# Substitutions in a minibinder against Immunity protein 50

The target was Immunity protein 50 of a polymorphic toxin system from Flavobacteriaceae.

Target sequence: MQKSSSSLYRIRKTSWGIWVQISASVENSNQGDKISNNLFFEYKANTTHLTDVEIELLKEGLTWVSSIIEMKINTPTKITLNKIELNHCDYQVEGMFYGIAFWASEHFGFDLPEYQFNYDRKKNKYMFPDLDDKLKKLFTTLYMRSEQFSFK

Starting binder sequence: GIKEITLRFENTALQILYRLDRFLKIAASAGVPDVEIIDAKLEKIEESDDPDDDIYELQVTVEFETDEEEQ

Here is the predicted structure of the unmutated complex.
Amino acid sequence: MQKSSSSLYRIRKTSWGIWVQISASVENSNQGDKISNNLFFEYKANTTHLTDVEIELLKEGLTWVSSIIEMKINTPTKITLNKIELNHCDYQVEGMFYGIAFWASEHFGFDLPEYQFNYDRKKNKYMFPDLDDKLKKLFTTLYMRSEQFSFK
Amino acid sequence: GIKEITLRFENTALQILYRLDRFLKIAASAGVPDVEIIDAKLEKIEESDDPDDDIYELQVTVEFETDEEEQ
Repeated sequence: MQKSSSSLYRIRKTSWGIWVQISASVENSNQGDKISNNLFFEYKANTTHLTDVEIELLKEGLTWVSSIIEMKINTPTKITLNKIELNHCDYQVEGMFYGIAFWASEHFGFDLPEYQFNYDRKKNKYMFPDLDDKLKKLFTTLYMRSEQFSFK
Repeated sequence: GIKEITLRFENTALQILYRLDRFLKIAASAGVPDVEIIDAKLEKIEESDDPDDDIYELQVTVEFETDEEEQ
């Protein structure tokens, strides 16, 4: 299976939103980062300089739906992320997790599992409670390992 | 506890602004919404024919409060 597709994950309830477009391809391969028994991932969208937190959330999003993907494949399968497009005015990091899971749902043909999400008007922010602990741990790990954090 | 880290950017001014903003938004999603910038040092390191393409180095020191195991 050597097929490319693109999916737009978009939430817009107010003038604020989440806008993440993911373009990825699928091939038979056991190379890359292991997500599950037969599922592997490779990040090649270098033009959008993502942080380790963002990249880890992409992997965690695939992990969340990996058992469903595994039912759709019968050989070692690698997902290569070729392009990720962000809108700077419509950005929340949770879009990495749900955006790639949504891409997978469209590419492999399944419905996303239900998840909690709501808009908090006081914080002017979309809330994804299921990710709160994960994000806290990932961010803590990031700054605990570095006194200096570079973006290039 | 109170944490202090230095963020270092090397890019055009617009890209630096986008990446700094994205870092602050990641922190907010991680439960750290009140990140304070306490120092900033900006230096142009490469000139281009179009000033919008000049390359800068920005070092930003930020301070935020956490109640994690590092305290």

None of these binders was made or assayed; all structures and binding effects are predictions.

Design 1. R19Q+E70L replaced Arg19 in helix 1, which touched target His49 and hydrogen-bonded to the target's Lys152 backbone, and loop residue Glu70, which had no stable partner. The pair was expected to leave affinity about intact, and the starting design remained the running best. Gln19 only grazed target Phe151 and Lys152, suggesting that the arginine's contacts contributed little.

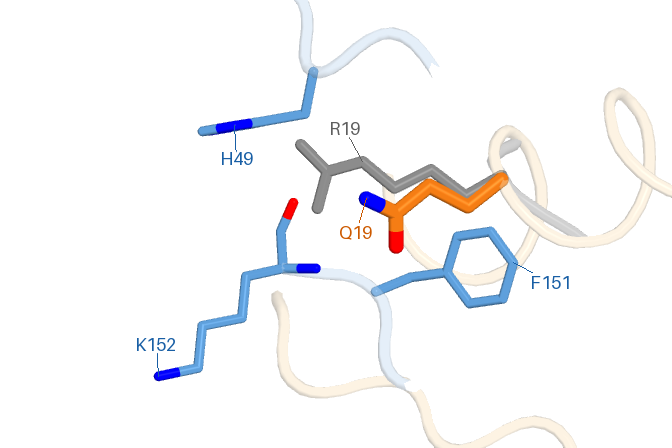
R19Q is shown with the old side chain in gray, the new one in orange, and target His49, Phe151 and Lys152 in blue. Here and below, any dashes link polar atoms that lie close in one sampled model; some don't hold up in repeat predictions, and the text doesn't count them.

Design 2. F9H+Y18H changed Phe9 in strand 1 and Tyr18 in helix 1, which lay against target Phe151 and His88, respectively. Predicted engagement faded sharply. The binder could not be placed reliably, so contacts offered no explanation, and neither substitution could be singled out.

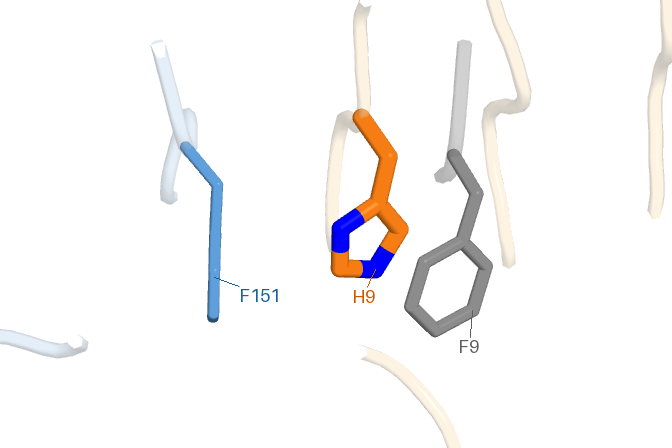
F9H is shown beside target Phe151.

Design 3. L7K+E70I altered Leu7 in strand 1, which rested on target Phe149 and Phe151, and the unengaged Glu70. The model suggested far lower affinity than before. No dependable binding arrangement emerged, possibly because a charged lysine is costly to bury against aromatic rings.

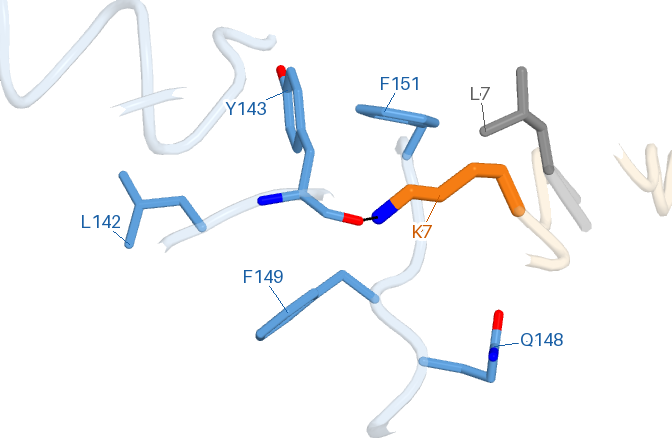
L7K is shown with target Tyr143, Phe149 and Phe151.

Design 4. R19W+E70V again replaced Arg19, the partner of target His49 and Lys152, together with Glu70. The variant was predicted to be a better binder and became the running best. Trp19 lay against target His49, Phe151 and Lys152 and hydrogen-bonded to the His49 backbone. Binder Glu10 gained a salt bridge to target Lys152, although binder Arg8 brought a like charge nearby. Val70 made no lasting contact, so the broad indole ring was the likelier contributor, though it was not tested alone.

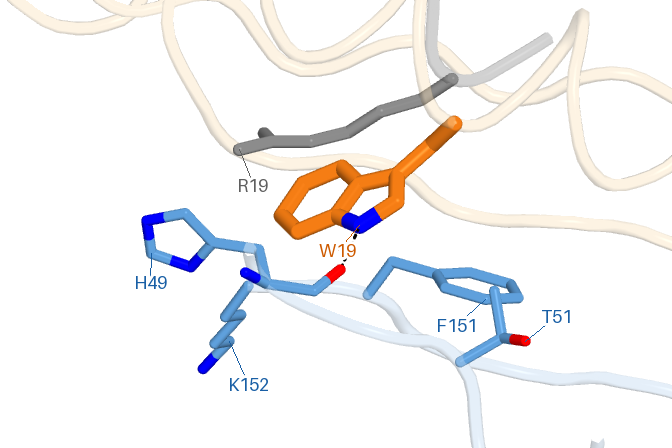
R19W is shown with target His49, Thr51, Phe151 and Lys152.

Design 5. I26S+E68S changed Ile26 in helix 1, seated among target Thr51, Val53, Glu54 and Val93, and loop residue Glu68, which touched target Thr140. The prediction was a worse binder. Ser26 reached only target Val93, and Ser68 had no regular partner. A small polar side chain probably filled the isoleucine's site poorly.

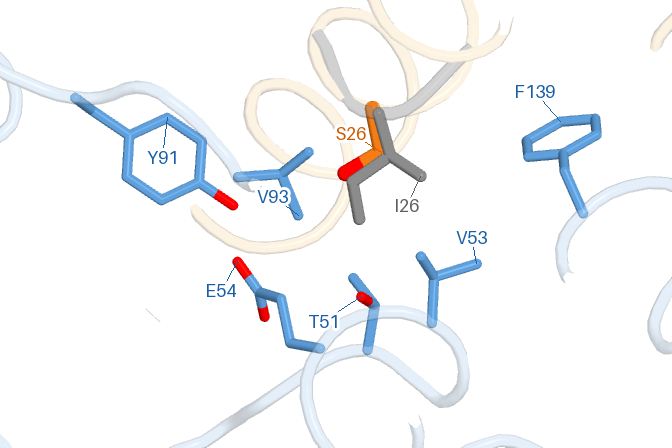
I26S is shown with target Thr51, Val53, Glu54 and Val93.

Design 6. K3H+L7W modified strand 1, where Lys3 touched target Met144 and hydrogen-bonded to the Met144 and Ser146 backbone, and Leu7 met target Phe149 and Phe151. Interaction was predicted to be disfavoured. His3 kept the Met144 contact without the hydrogen bonds, and Trp7 lost target Phe151. Tryptophan may have been too bulky for the leucine's place.

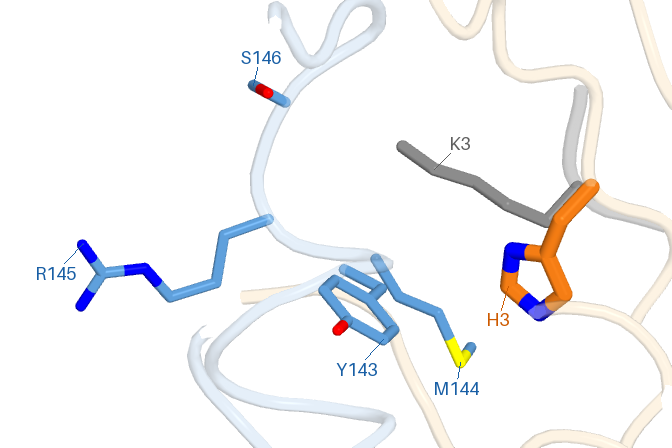
K3H is shown with target Tyr143, Met144, Arg145 and Ser146.

Design 7. E10M+N11L replaced two strand 1 residues: Glu10, backbone-paired with target Phe151 and salt-bridged to target Lys152, and Asn11, which brushed that lysine. The pair was expected to lower affinity greatly. Met10 retained the pairing and Leu11 reached target His49 and Lys152, but the salt bridge disappeared. Binder Trp19 also lost its His49 hydrogen bond and Lys152 contact. These losses probably outweighed the added nonpolar contact.

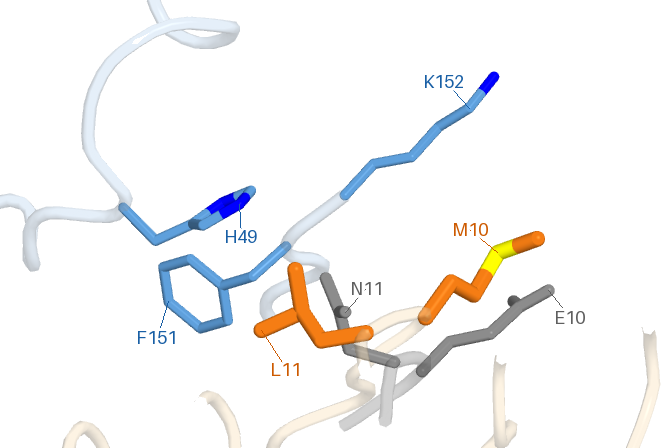
E10M+N11L is shown with target His49, Phe151 and Lys152.

Design 8. D21H+R22Y changed two neighbours in helix 1. Asp21 had no stable partner, whereas Arg22 formed a salt bridge with target Glu54, hydrogen-bonded to the target's His49 backbone and touched target Tyr91. Modelled engagement fell steeply. The complex could not be positioned with confidence, plausibly because tyrosine cannot reproduce arginine's charge and hydrogen bonding.

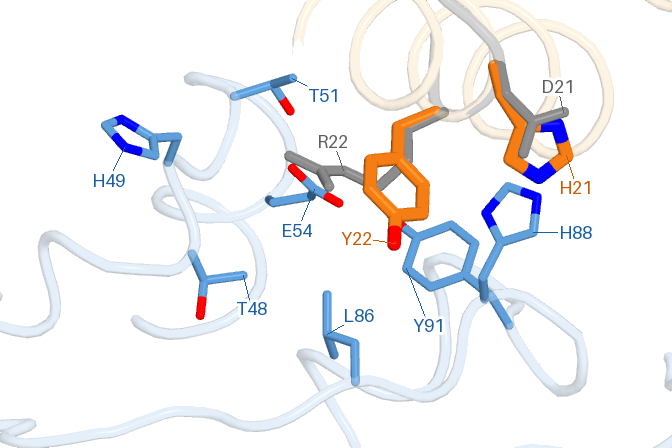
D21H+R22Y, laid onto the earlier design's pose, is shown with target His49, Glu54 and Tyr91.

Design 9. F23N+A28E also altered helix 1, where Phe23 lay against target Phe139 and Tyr143 and the Ala28 backbone hydrogen-bonded to target Lys125. The model suggested much lower affinity. Asn23 hydrogen-bonded to Tyr143 but gave up the ring packing, Glu28 scarcely reached Lys125, and binder Trp19 lost its hydrogen bond to target His49. A polar bond was probably poor compensation for buried aromatic surface.

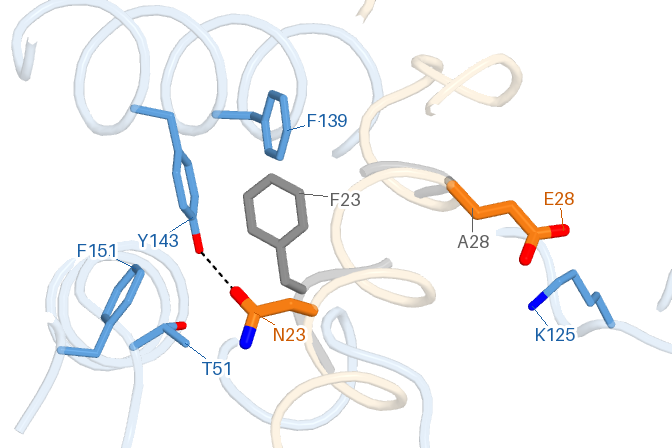
F23N+A28E is shown with target Lys125, Phe139 and Tyr143.

Design 10. L7M+Y18N replaced Leu7, which met target Phe149 and Phe151, and Tyr18, which leaned on target His88. The variant was computed to be a worse binder. Met7 retained only Phe151, Asn18 hardly reached His88, and binder Trp19 exchanged target Lys152 for Thr51. Reduced packing at either substituted site could have accounted for the decline.

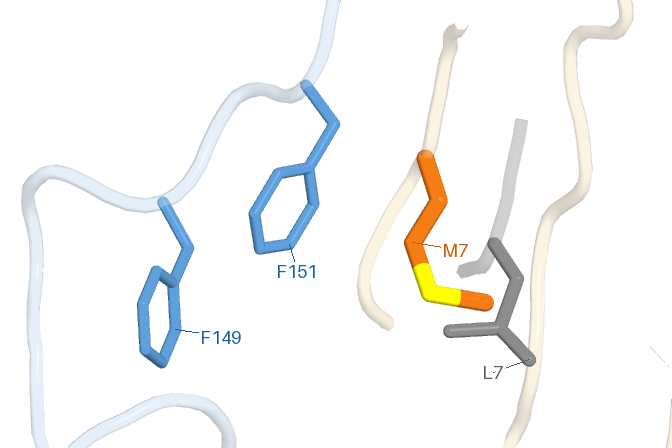
L7M is shown with target Phe149 and Phe151.

Design 11. F9K+A30V changed Phe9, which touched target Phe151, and Ala30 in helix 1, which touched target Leu135 and Phe139. The prediction was a better binder, and both substitutions joined R19W+E70V in the running best. Lys9 hydrogen-bonded to the backbone of target Leu50, while Val30 kept the alanine's contacts and added target Lys136. Strand 1 shifted its backbone pairing, with binder Thr6 leaving target Glu147 and gaining Phe151. Fuller nonpolar packing, the new hydrogen bond or the shift could each have helped.

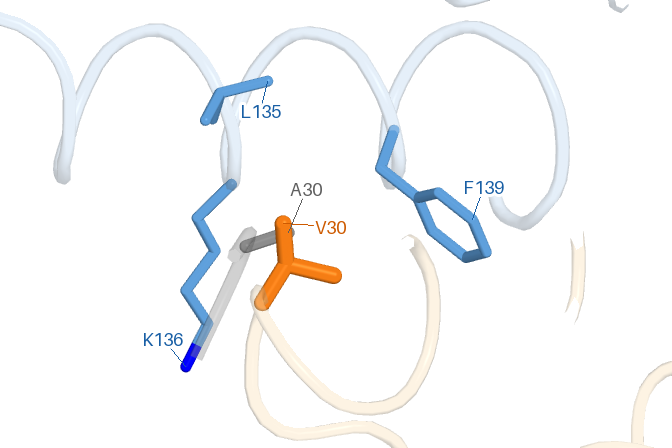
A30V is shown with target Leu135, Lys136 and Phe139.

Design 12. Y18N+V30D replaced Tyr18, the partner of target His88, and Val30, which sat against target Leu135, Lys136 and Phe139. Interaction was predicted to be strongly disfavoured. No reliable placement was found. Aspartate would probably be costly to bury in this largely nonpolar site, and losing the tyrosine ring may have added to the penalty.

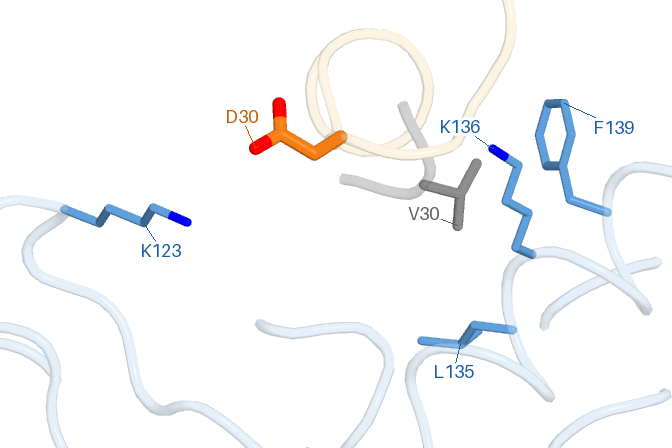
V30D, laid onto the earlier design's pose, is shown with target Leu135, Lys136 and Phe139.

Design 13. F64A+E68K altered Phe64 in strand 3, which rested on target Phe139 and Met144, and Glu68, by then salt-bridged to target Arg145. The pair was expected to reduce affinity substantially. Neither new residue held a contact, and binder Lys9 lost its bond to target Leu50. The likely cause was that both sites gave up interactions without replacing them.

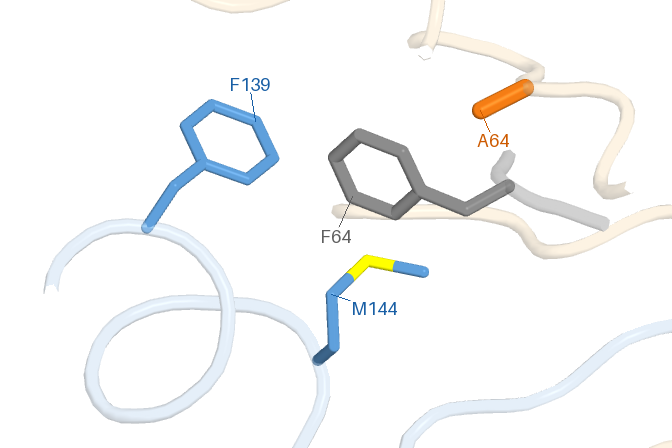
F64A is shown with target Phe139 and Met144.

Design 14. F23L+F64Y changed two binder rings that shared target Phe139, with Phe23 also touching target Tyr143 and Phe64 target Met144. Predicted engagement weakened greatly. Leu23 kept Tyr143 and Tyr64 kept Met144, but both lost Phe139, and strand 1 shed contacts too. The site appeared sensitive even to conservative changes in shape or polarity.

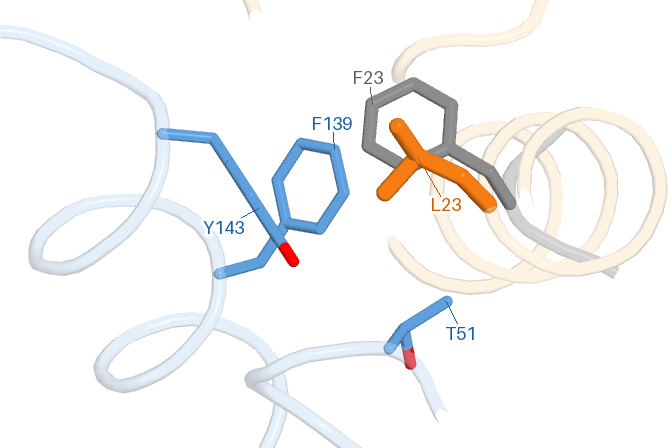
F23L is shown with target Thr51, Phe139 and Tyr143.

Design 15. I5W+R8L modified strand 1, where Ile5 lay against target Tyr143 and Phe151 and Arg8 paired with the Phe151 backbone. The model suggested far lower affinity. The binding arrangement was uncertain, leaving no contacts to interpret, although a large indole might have crowded the paired strands.

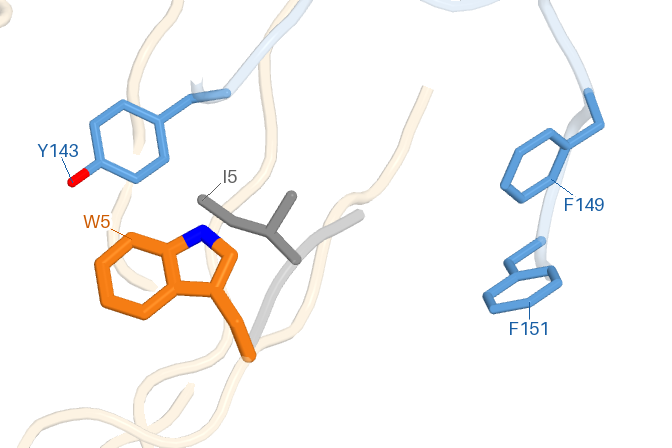
I5W is shown with target Tyr143, Phe149 and Phe151.

Design 16. K3Y+E68L replaced Lys3, which touched target Met144 and hydrogen-bonded to the target's Ser146 backbone, and Glu68, the salt-bridge partner of target Arg145. The variant was predicted to be a better binder and became the running best. Tyr3 stayed on Met144, Leu68 settled against target Lys136, Thr140 and Met144, and binder Leu7 gained target Tyr143. Broader nonpolar packing probably outweighed the lost polar bonds, though the two substitutions were not separated.

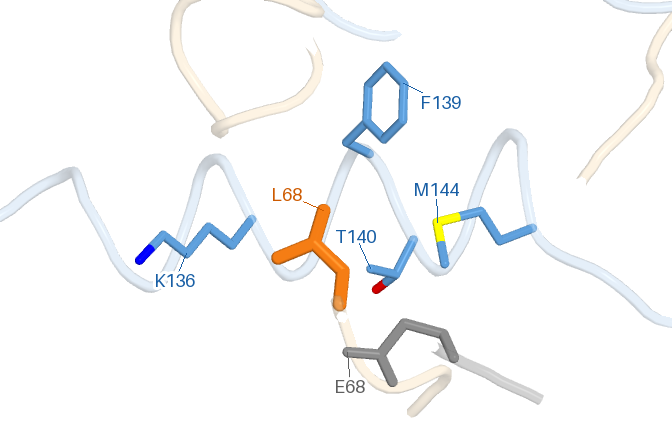
E68L is shown with target Lys136, Thr140 and Met144, the old binder being laid onto the new pose.

The overall best design carried K3Y+F9K+R19W+A30V+E68L+E70V. It was predicted to bind far better than the starting design, with a confidently modelled interface.

Final binder sequence: GIYEITLRKENTALQILYWLDRFLKIAASVGVPDVEIIDAKLEKIEESDDPDDDIYELQVTVEFETDLEVQ

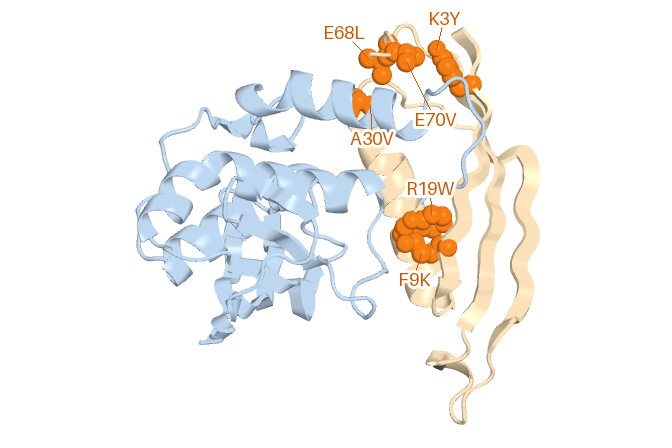
The final complex is shown with the target in pale blue, the binder in pale orange and the side chains that differ from the start as orange spheres.

Overall, the predictions favoured close nonpolar packing around target Phe139, Tyr143 and Met144, supplied by phenylalanine at binder positions 23 and 64, valine at 30, leucine at 68 and tyrosine at 3. In strand 1, they favoured aliphatic Ile5 and Leu7, backbone pairing of Thr6 and Arg8 with target Phe151, and Lys9 as a hydrogen-bond donor to the target backbone. In helix 1, they favoured aromatic Tyr18 and Trp19, nonpolar Ile26, and a positive Arg22 opposite target Glu54.

Because substitutions came in pairs, these preferences remained inferences. The predictions argued against charge at binder positions 7 or 30, tryptophan at 5 or 7, small polar residues at 18, 23 or 26, removal of the Glu10 or Arg22 charge, and even modest reshaping of the phenylalanine pair that met target Phe139.